Researcher: A methionine flanked by valine and acidic side chains marks this site on a DUF2789 domain-containing protein from Gammaproteobacteria.

The target is METQIHTINALFEQLGLDGSKRGIEQFVVDSSPIPSHVQIWDAPIWTESQASALKQMKAEDADWSEVVDQLDVMLRA

The starting minibinder is MSSKKEKKLEKLIDENLDEVEEILEELAEELEEEGTSESELLKLLREEAKKTVKEIIKEKGAEFDEREFKRFVIMALINYFLKNQ

Backbone model:
């Protein structure tokens, strides 16, 4: 458990999404841009469980928080 | 199944991702040494990616519409983050 790697790939798999490089690219291209004044977990692209997981990762785990911020930057590109 | 244009676009993007990644890595190192907050660093990296992609497109004499430009920037950011995690 403590050997879990905090990567964008792993984040996608935690959300039930295709965590391969290709899957990440496709999801982000298809979903960007999210609204500029909305927190990432409030964007209209997530299921309720995905939004909850993102919010929890951001608030409760510094390693996941950084990965969530990286995803945030890409989704607003 | 991909269109001929999409494959040509993907090839041009793929051929230039290393240049964008190198520029972003250099900027990130400078910003980290200066003690830049994570939030500001990520915003600056995104803006640098946009700037660099624009310069590459101009240098190559390519025509990218807004959607194609966005795709290039996104793929450059993904490449950078995956390589540096």
């Amino acid at each position: 458990m403590e050997t879990q790697i905090h990567t964008i790939n792993a984040l996608f798999e935690q959300l039930g999404l295709d965590g391969s490089k290709r899957g990440i690219e496709q999801f982000v291209v298809d979903s960007s841009p999210i609204p500029s004044h909305v927190q990432i977990w409030d964007a209209p692209i997530w299921t309720e469980s995905q939004a909850s997981a993102l919010k929890q990762m951001k608030a409760e785990d510094a390693d996941w928080s950084e990965v969530v911020d990286q995803l945030d930057v890409m989704l607003r590109a | 199944m991909s269109s001929k244009k999409e494959k040509k676009l993907e090839k041009l993007i793929d051929e230039n991702l290393d240049e964008v990644e190198e520029i972003l890595e250099e900027l990130a190192e400078e910003l980290e040494e200066e003690g830049t907050s994570e939030s500001e660093l990520l915003k600056l990296l995104r803006e640098e990616a946009k700037k660099t992609v624009k310069e590459i497109i101009k240098e190559k004499g390519a025509e990218f519409d807004e959607r194609e430009f966005k795709r290039f920037v996104i793929m450059a950011l993904i490449n950078y983050f995956l390589k540096n995690q």

Modeller: Every structure and binding effect here is computed, not measured.

Researcher: True or false: swapping binder Leu77 to Ala loosens binding.

Modeller: True, predicted binding falls sharply. Leu77, in helix 3, only grazes target Val73, Met74 and Ala77, yet alanine leaves no reliable pose. Its bulk may support the binder's own packing.

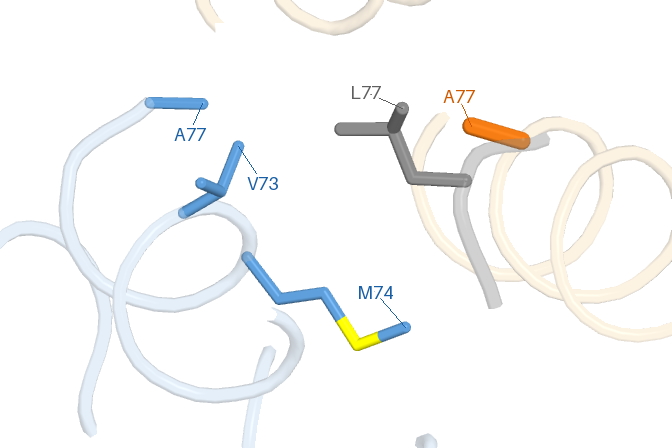
Leu77 to Ala near target Val73, Met74 and Ala77, with the old side chain gray, the new orange and the target's residues blue. These views use one predicted model apiece and draw its polar contacts as dashes; a bond that most other predictions lack is treated as absent in the text.

Researcher: Does Leu82 to Phe make a better binder?

Modeller: No, it is predicted to be no different. This helix 3 position keeps target Lys21 and adds Asn9 and Ile24, but binder Ile78 loses target Val28. More contact need not mean better binding.

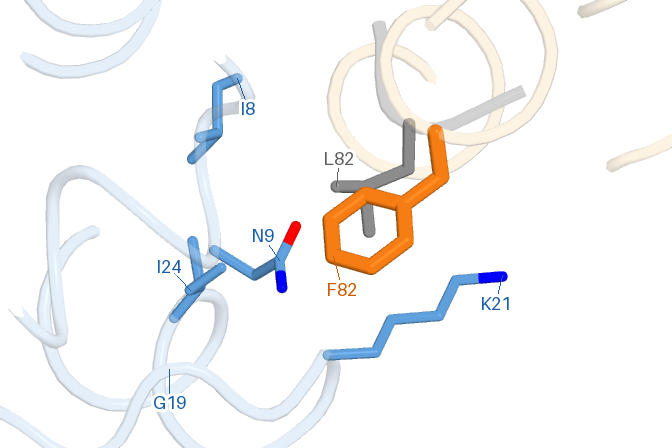
Leu82 to Phe near target Asn9, Lys21 and Ile24.

Researcher: Briefly, what is expected from Ile74 to Lys?

Modeller: Essentially no effect. Ile74, in helix 3, rests on target Val28 and Val29. Lysine lies against target Val28 and Ala77 and hydrogen-bonds to Ser32, so its long stem may substitute for isoleucine.

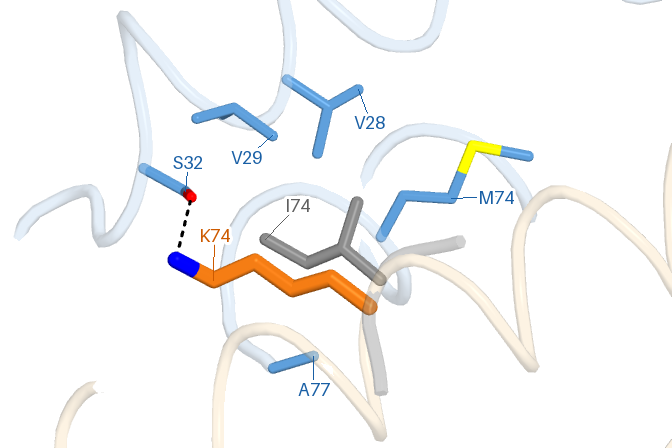
Ile74 to Lys near target Val28, Val29, Ser32 and Ala77.

Researcher: Verdict on Ser39 to Tyr?

Modeller: Beneficial, by prediction. Serine, in helix 2, has no lasting contact. Tyrosine covers target Asp69, Asp72 and Val73 and hydrogen-bonds to Asp72, its ring and hydroxyl plausibly suiting this mixed nonpolar and acidic patch. This candidate becomes the working design.

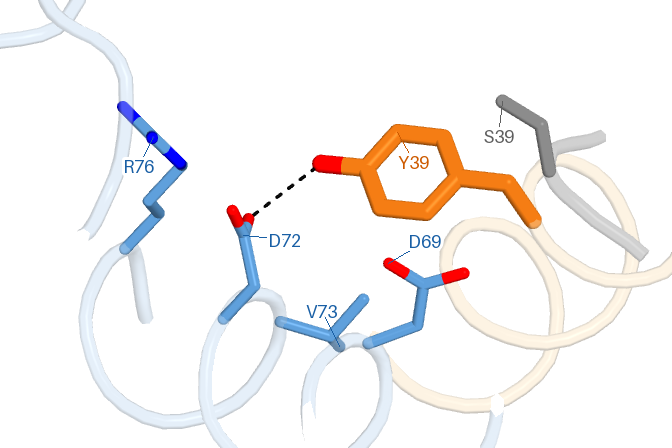
Ser39 to Tyr near target Asp69, Asp72 and Val73.

Researcher: What's the likely effect of Lys50 to Phe?

Modeller: Likely no real change. Either side chain reaches from helix 2 to target Ala77, suggesting that lysine's charge is dispensable.

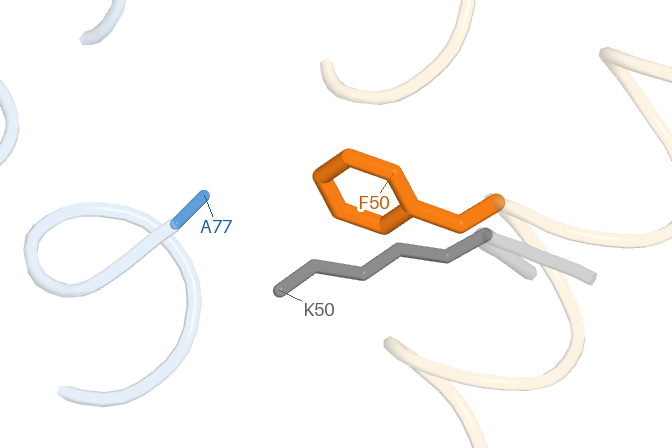
Lys50 to Phe beside target Ala77.

Researcher: Tell me whether Leu42 to Arg, Leu77 to Phe, Ile78 to Leu and Phe81 to Ile leave binding better or worse.

Modeller: Much worse, as modelled. Arg42, in helix 2, forms salt bridges with target Glu66 and Asp69 but loses leucine's contact with Gln70. The helix 3 replacements all still touch target Met74, so the contacts don't explain the drop.

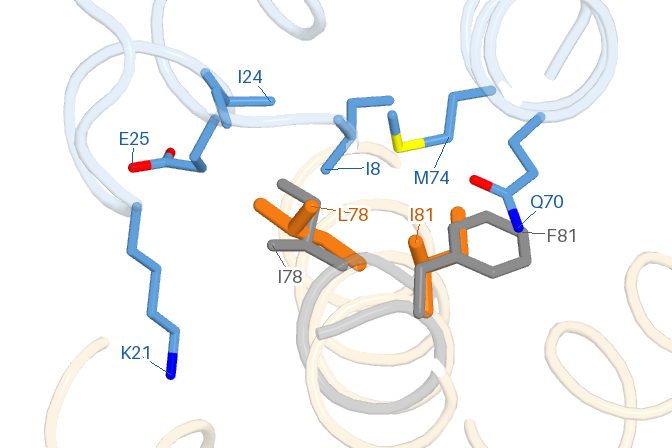
Ile78 to Leu and Phe81 to Ile near target Ile24, Gln70 and Met74.

Researcher: True or false: combining Glu38 to Asp, Met75 to Phe, Asn79 to Gln and Phe81 to Trp weakens binding.

Modeller: True, with a large predicted loss. The pose shifts: position 38 leaves target Glu66 and Asp69, position 75 leaves Glu25, and position 81 leaves Gln70 and Met74. Binder Tyr39 also loses its hydrogen bond. No swap can be blamed alone.

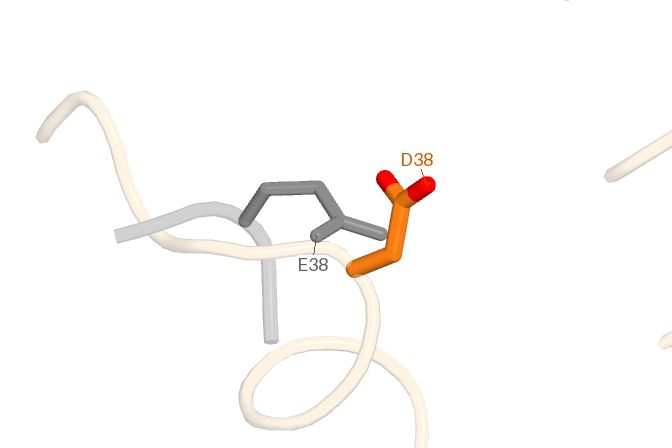
Glu38 to Asp, with the old binder laid onto the new pose and no target residue close enough to draw.

Researcher: Does Phe81 to Leu alone improve the binder?

Modeller: No, it is predicted to be worse. Leucine touches the same target residues, Gln70 and Met74, but a broad aromatic ring probably fits against methionine better.

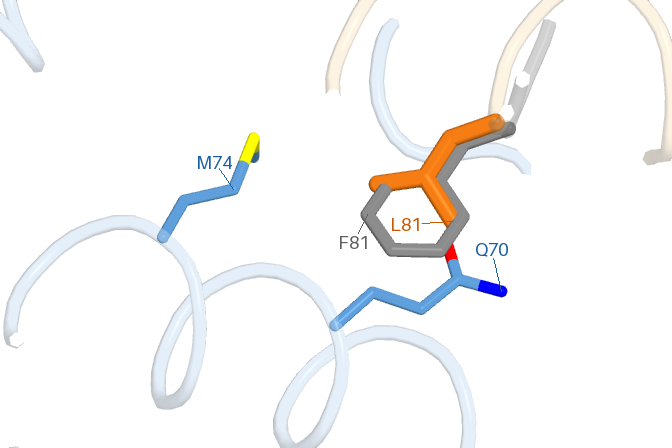
Phe81 to Leu beside target Gln70 and Met74.

Researcher: What should I expect from Lys43 to Glu, Ile74 to Leu, Ile78 to Leu and Leu82 to Phe?

Modeller: No appreciable effect is expected. Position 43 still only brushes target Val73. The helix 3 replacements keep covering target Ile24, Val28, Val29 and Met74, suggesting this patch accepts various hydrophobic shapes.

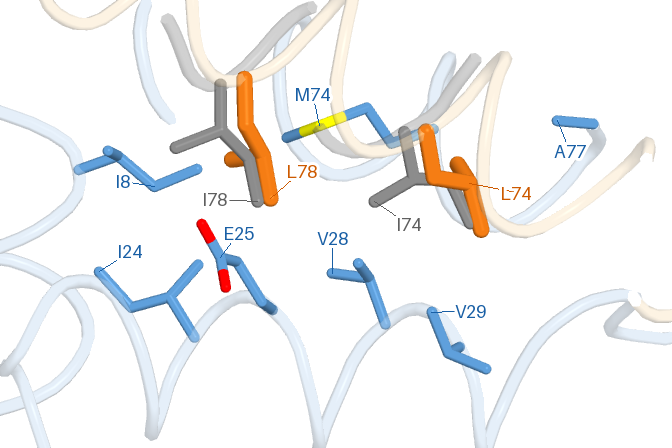
Ile74 to Leu and Ile78 to Leu near target Ile24, Val28, Val29 and Met74.

Researcher: Verdict on Lys50 to Trp, Arg67 to Phe, Lys70 to Trp and Ile78 to Glu?

Modeller: Strongly detrimental in the prediction, with no dependable pose. The swaps remove Arg67's salt bridge to target Asp30 and Lys70's hydrogen bonds to target Val29 and Ser32, and put a charge where Ile78 met target Met74. Any could contribute.

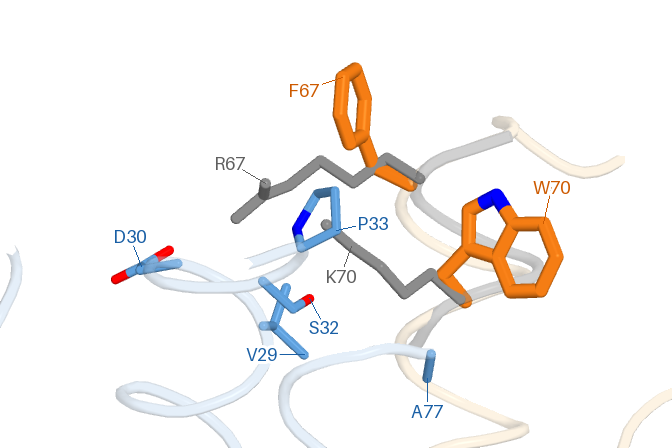
Lys70 to Trp and Arg67 to Phe, laid onto the earlier pose near target Val29, Asp30 and Ser32.

Researcher: What's the likely effect of Glu38 to Tyr, Lys51 to Glu, Ile78 to Val and Leu82 to Ile?

Modeller: Likely a gain. Glu38, in helix 2, sat near like charges on target Glu66 and Asp69; tyrosine rests on Glu66 and hydrogen-bonds to target Gln70. Val78 keeps target Ile24, Glu25 and Met74, Ile82 keeps target Lys21, and position 51 makes no steady contact. Relieved repulsion is plausible, though no swap is isolated. All four enter the working design.

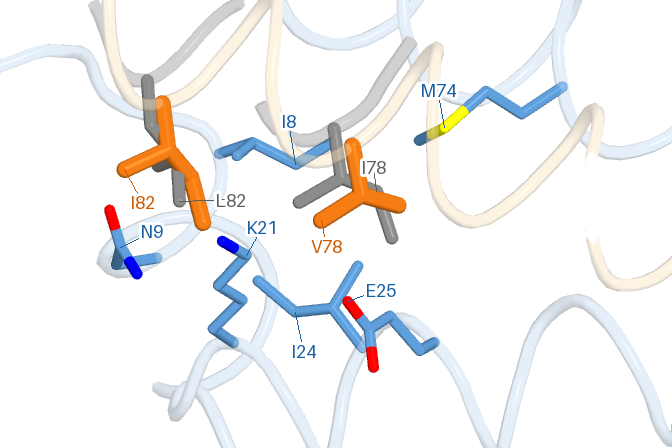
Ile78 to Val and Leu82 to Ile near target Lys21, Ile24, Glu25 and Met74.

Researcher: Is binding better or worse with Leu42 to Tyr, Lys50 to Ala, Ile82 to Thr and Gln85 to His?

Modeller: Far worse, by prediction. Tyr42 gains a hydrogen bond to target Gln70, but binder Tyr38 and Tyr39 lose theirs. Thr82 only skims target Lys21, and His85, at the binder's tip, gives up glutamine's bonds to target Ile8 and Asn9. These losses may add up.

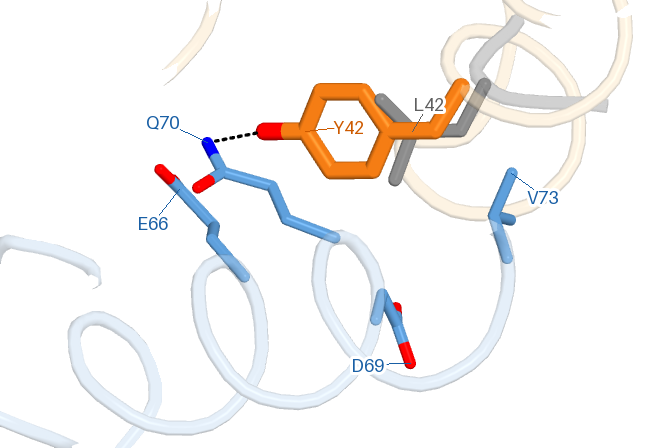
Leu42 to Tyr near target Glu66, Asp69, Gln70 and Val73.

Researcher: True or false: Arg46 to Lys binds less tightly than the working design.

Modeller: True, far less in the model, and no trustworthy pose emerges. Arg46, in helix 2, lies over target Val73 and Ala77 and hydrogen-bonds to Val73's backbone. Lysine keeps the charge, so arginine's reach and flat, hydrogen-bonding end probably matter.

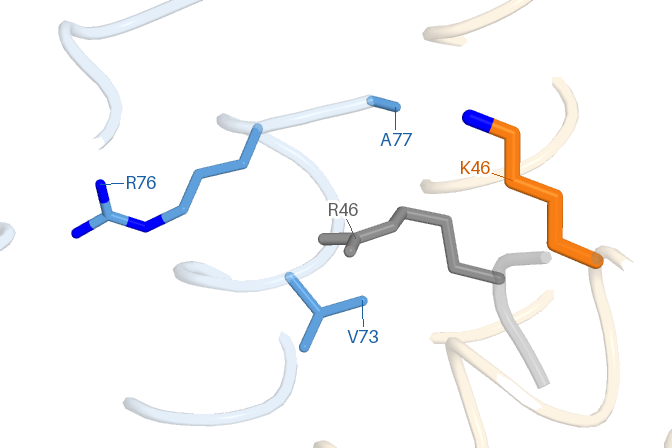
Arg46 to Lys, laid onto the earlier pose near target Val73, Arg76 and Ala77.

Researcher: Does Lys50 to Gly make a better binder?

Modeller: No, a much worse one is predicted. Losing a faint touch on target Ala77 hardly explains that. Since phenylalanine was tolerated, glycine's flexibility may be destabilizing helix 2.

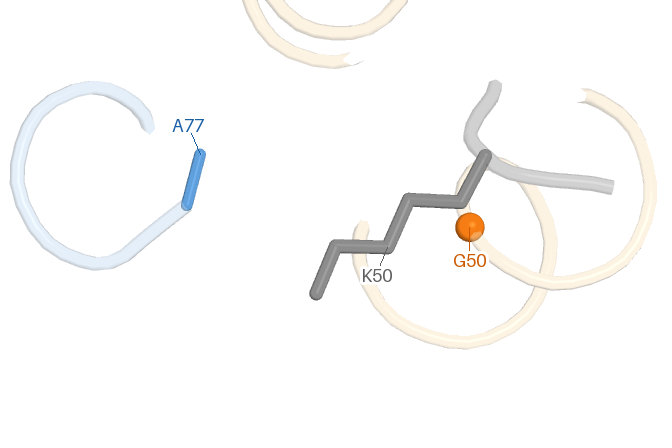
Lys50 to Gly beside target Ala77.

Researcher: In short, what is expected from Leu42 to Tyr, Lys70 to Ser, Ile74 to Asn and Val78 to Asn?

Modeller: Greatly diminished binding is expected, with no settled pose. Short polar asparagines seem poor partners for target Val28, Val29, Ile24 and Met74, and serine lacks lysine's reach, but the causes can't be separated.

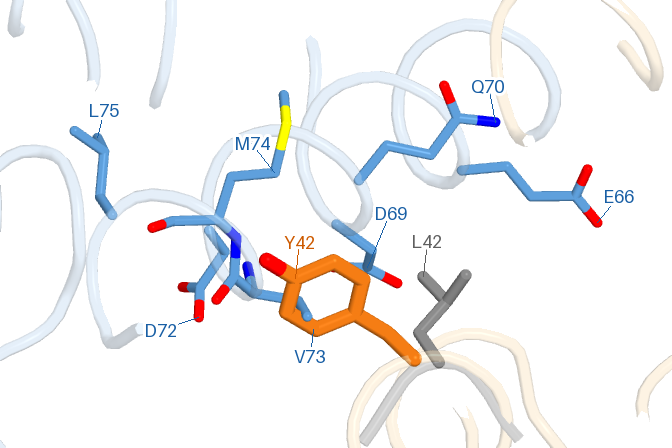
Leu42 to Tyr, laid onto the earlier pose near target Asp69, Gln70 and Val73.

Researcher: Verdict on Leu42 to Asp?

Modeller: Severely detrimental, as computed, leaving no convincing pose. Leucine nestles against target Asp69, Gln70 and Val73. Aspartate presumably forfeits that nonpolar fit while bringing negative charge to an acidic surface.

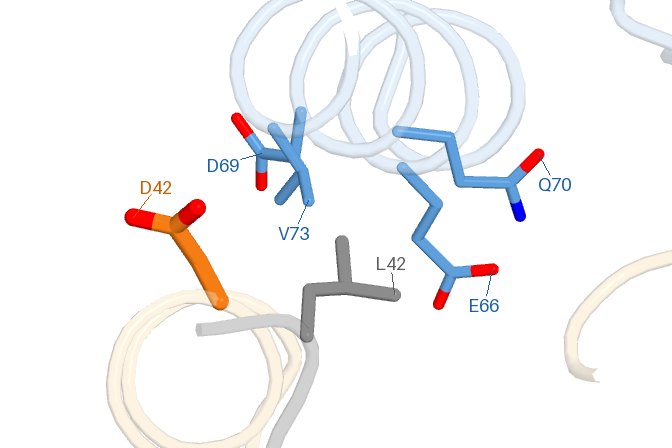
Leu42 to Asp near target Glu66, Asp69, Gln70 and Val73.

Researcher: What's the likely effect of Lys43 to Trp, Leu77 to Thr, Asn79 to Val and Gln85 to Tyr?

Modeller: Likely a large loss. Trp43 gains packing on target Val73 and Arg76, but Thr77 scarcely reaches target Met74. Val79 drops the hydrogen bond to target Lys21, and Tyr85 those to target Ile8 and Asn9. Shrinking Leu77 may contribute, as the alanine swap suggests.

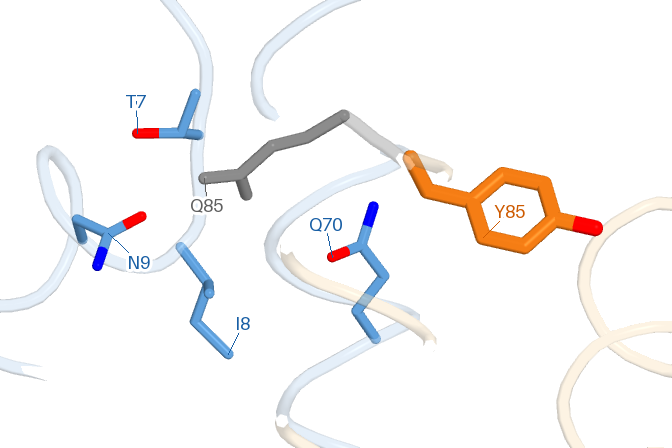
Gln85 to Tyr near target Thr7, Ile8, Asn9 and Gln70.

Researcher: Tell me whether Tyr39 to Arg, Leu42 to Glu, Lys43 to Arg and Arg67 to Glu help or hurt.

Modeller: They are predicted to hurt badly. Despite the acids nearby, neither new arginine finds a steady partner. Tyr39's contacts vanish, Glu42 keeps only target Val73, and binder Arg46 loses its backbone bond. Opposite charge evidently guarantees no contact.

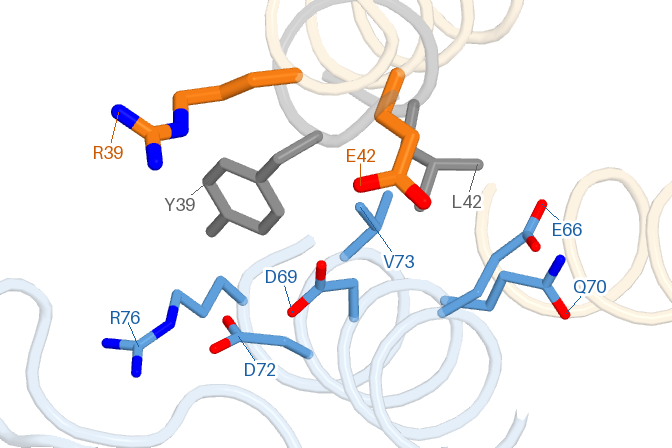
Leu42 to Glu and Tyr39 to Arg near target Asp69, Asp72 and Val73.

Researcher: True or false: Lys70 to Ile weakens binding.

Modeller: True, the predicted loss is large and the pose uncertain. From helix 3, Lys70 hydrogen-bonds to the backbone of target Val29 and Ser32, which isoleucine's side chain cannot do.

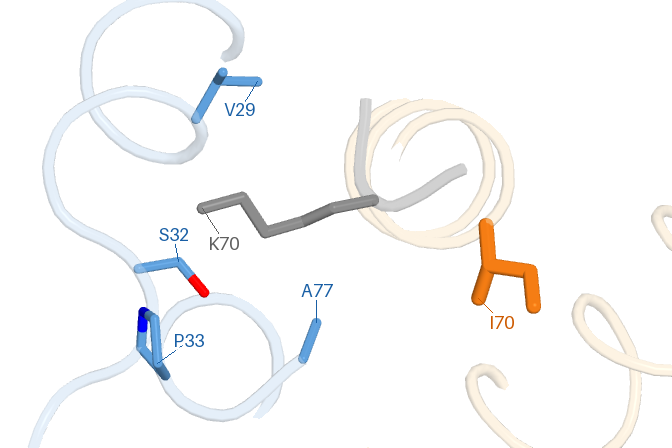
Lys70 to Ile, laid onto the earlier pose near target Val29, Ser32 and Pro33.

Researcher: Which design comes out best?

Modeller: The one carrying Glu38 to Tyr, Ser39 to Tyr, Lys51 to Glu, Ile78 to Val and Leu82 to Ile. It is predicted to bind better than the start, with a confidently modelled interface.

Its sequence is MSSKKEKKLEKLIDENLDEVEEILEELAEELEEEGTSYYELLKLLREEAKETVKEIIKEKGAEFDEREFKRFVIMALVNYFIKNQ

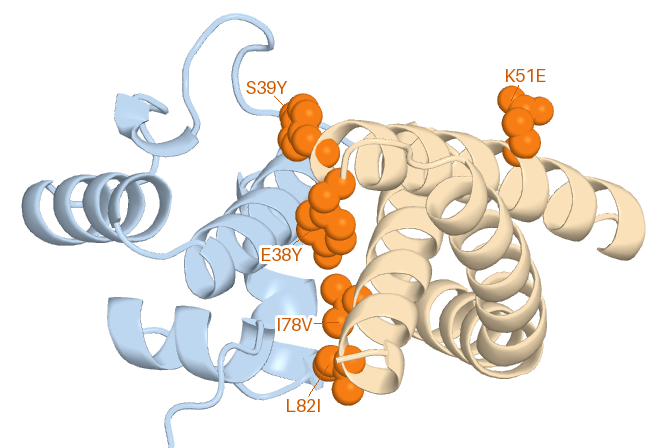
The final complex, with the target pale blue, the binder pale orange and side chains differing from the start as orange spheres.

Researcher: What does this target want from a binder?

Modeller: The predictions favor nonpolar packing edged by hydrogen bonds. On binder helix 2, that means Tyr39 and Leu42 around target Val73, Arg46 reaching its backbone, and possibly Tyr38 beside the acids. On helix 3, they favor Leu77 and aromatic Phe81 against target Met74, with Lys70 bonding to the backbone of target Val29 and Ser32. Gln85 may help at the tip.

Binder positions 78 and 82 accept several hydrophobic side chains, and 74 even takes lysine. The predictions argue against acid at 42, lysine at 46, glycine at 50, isoleucine at 70, and smaller side chains at 77 or 81.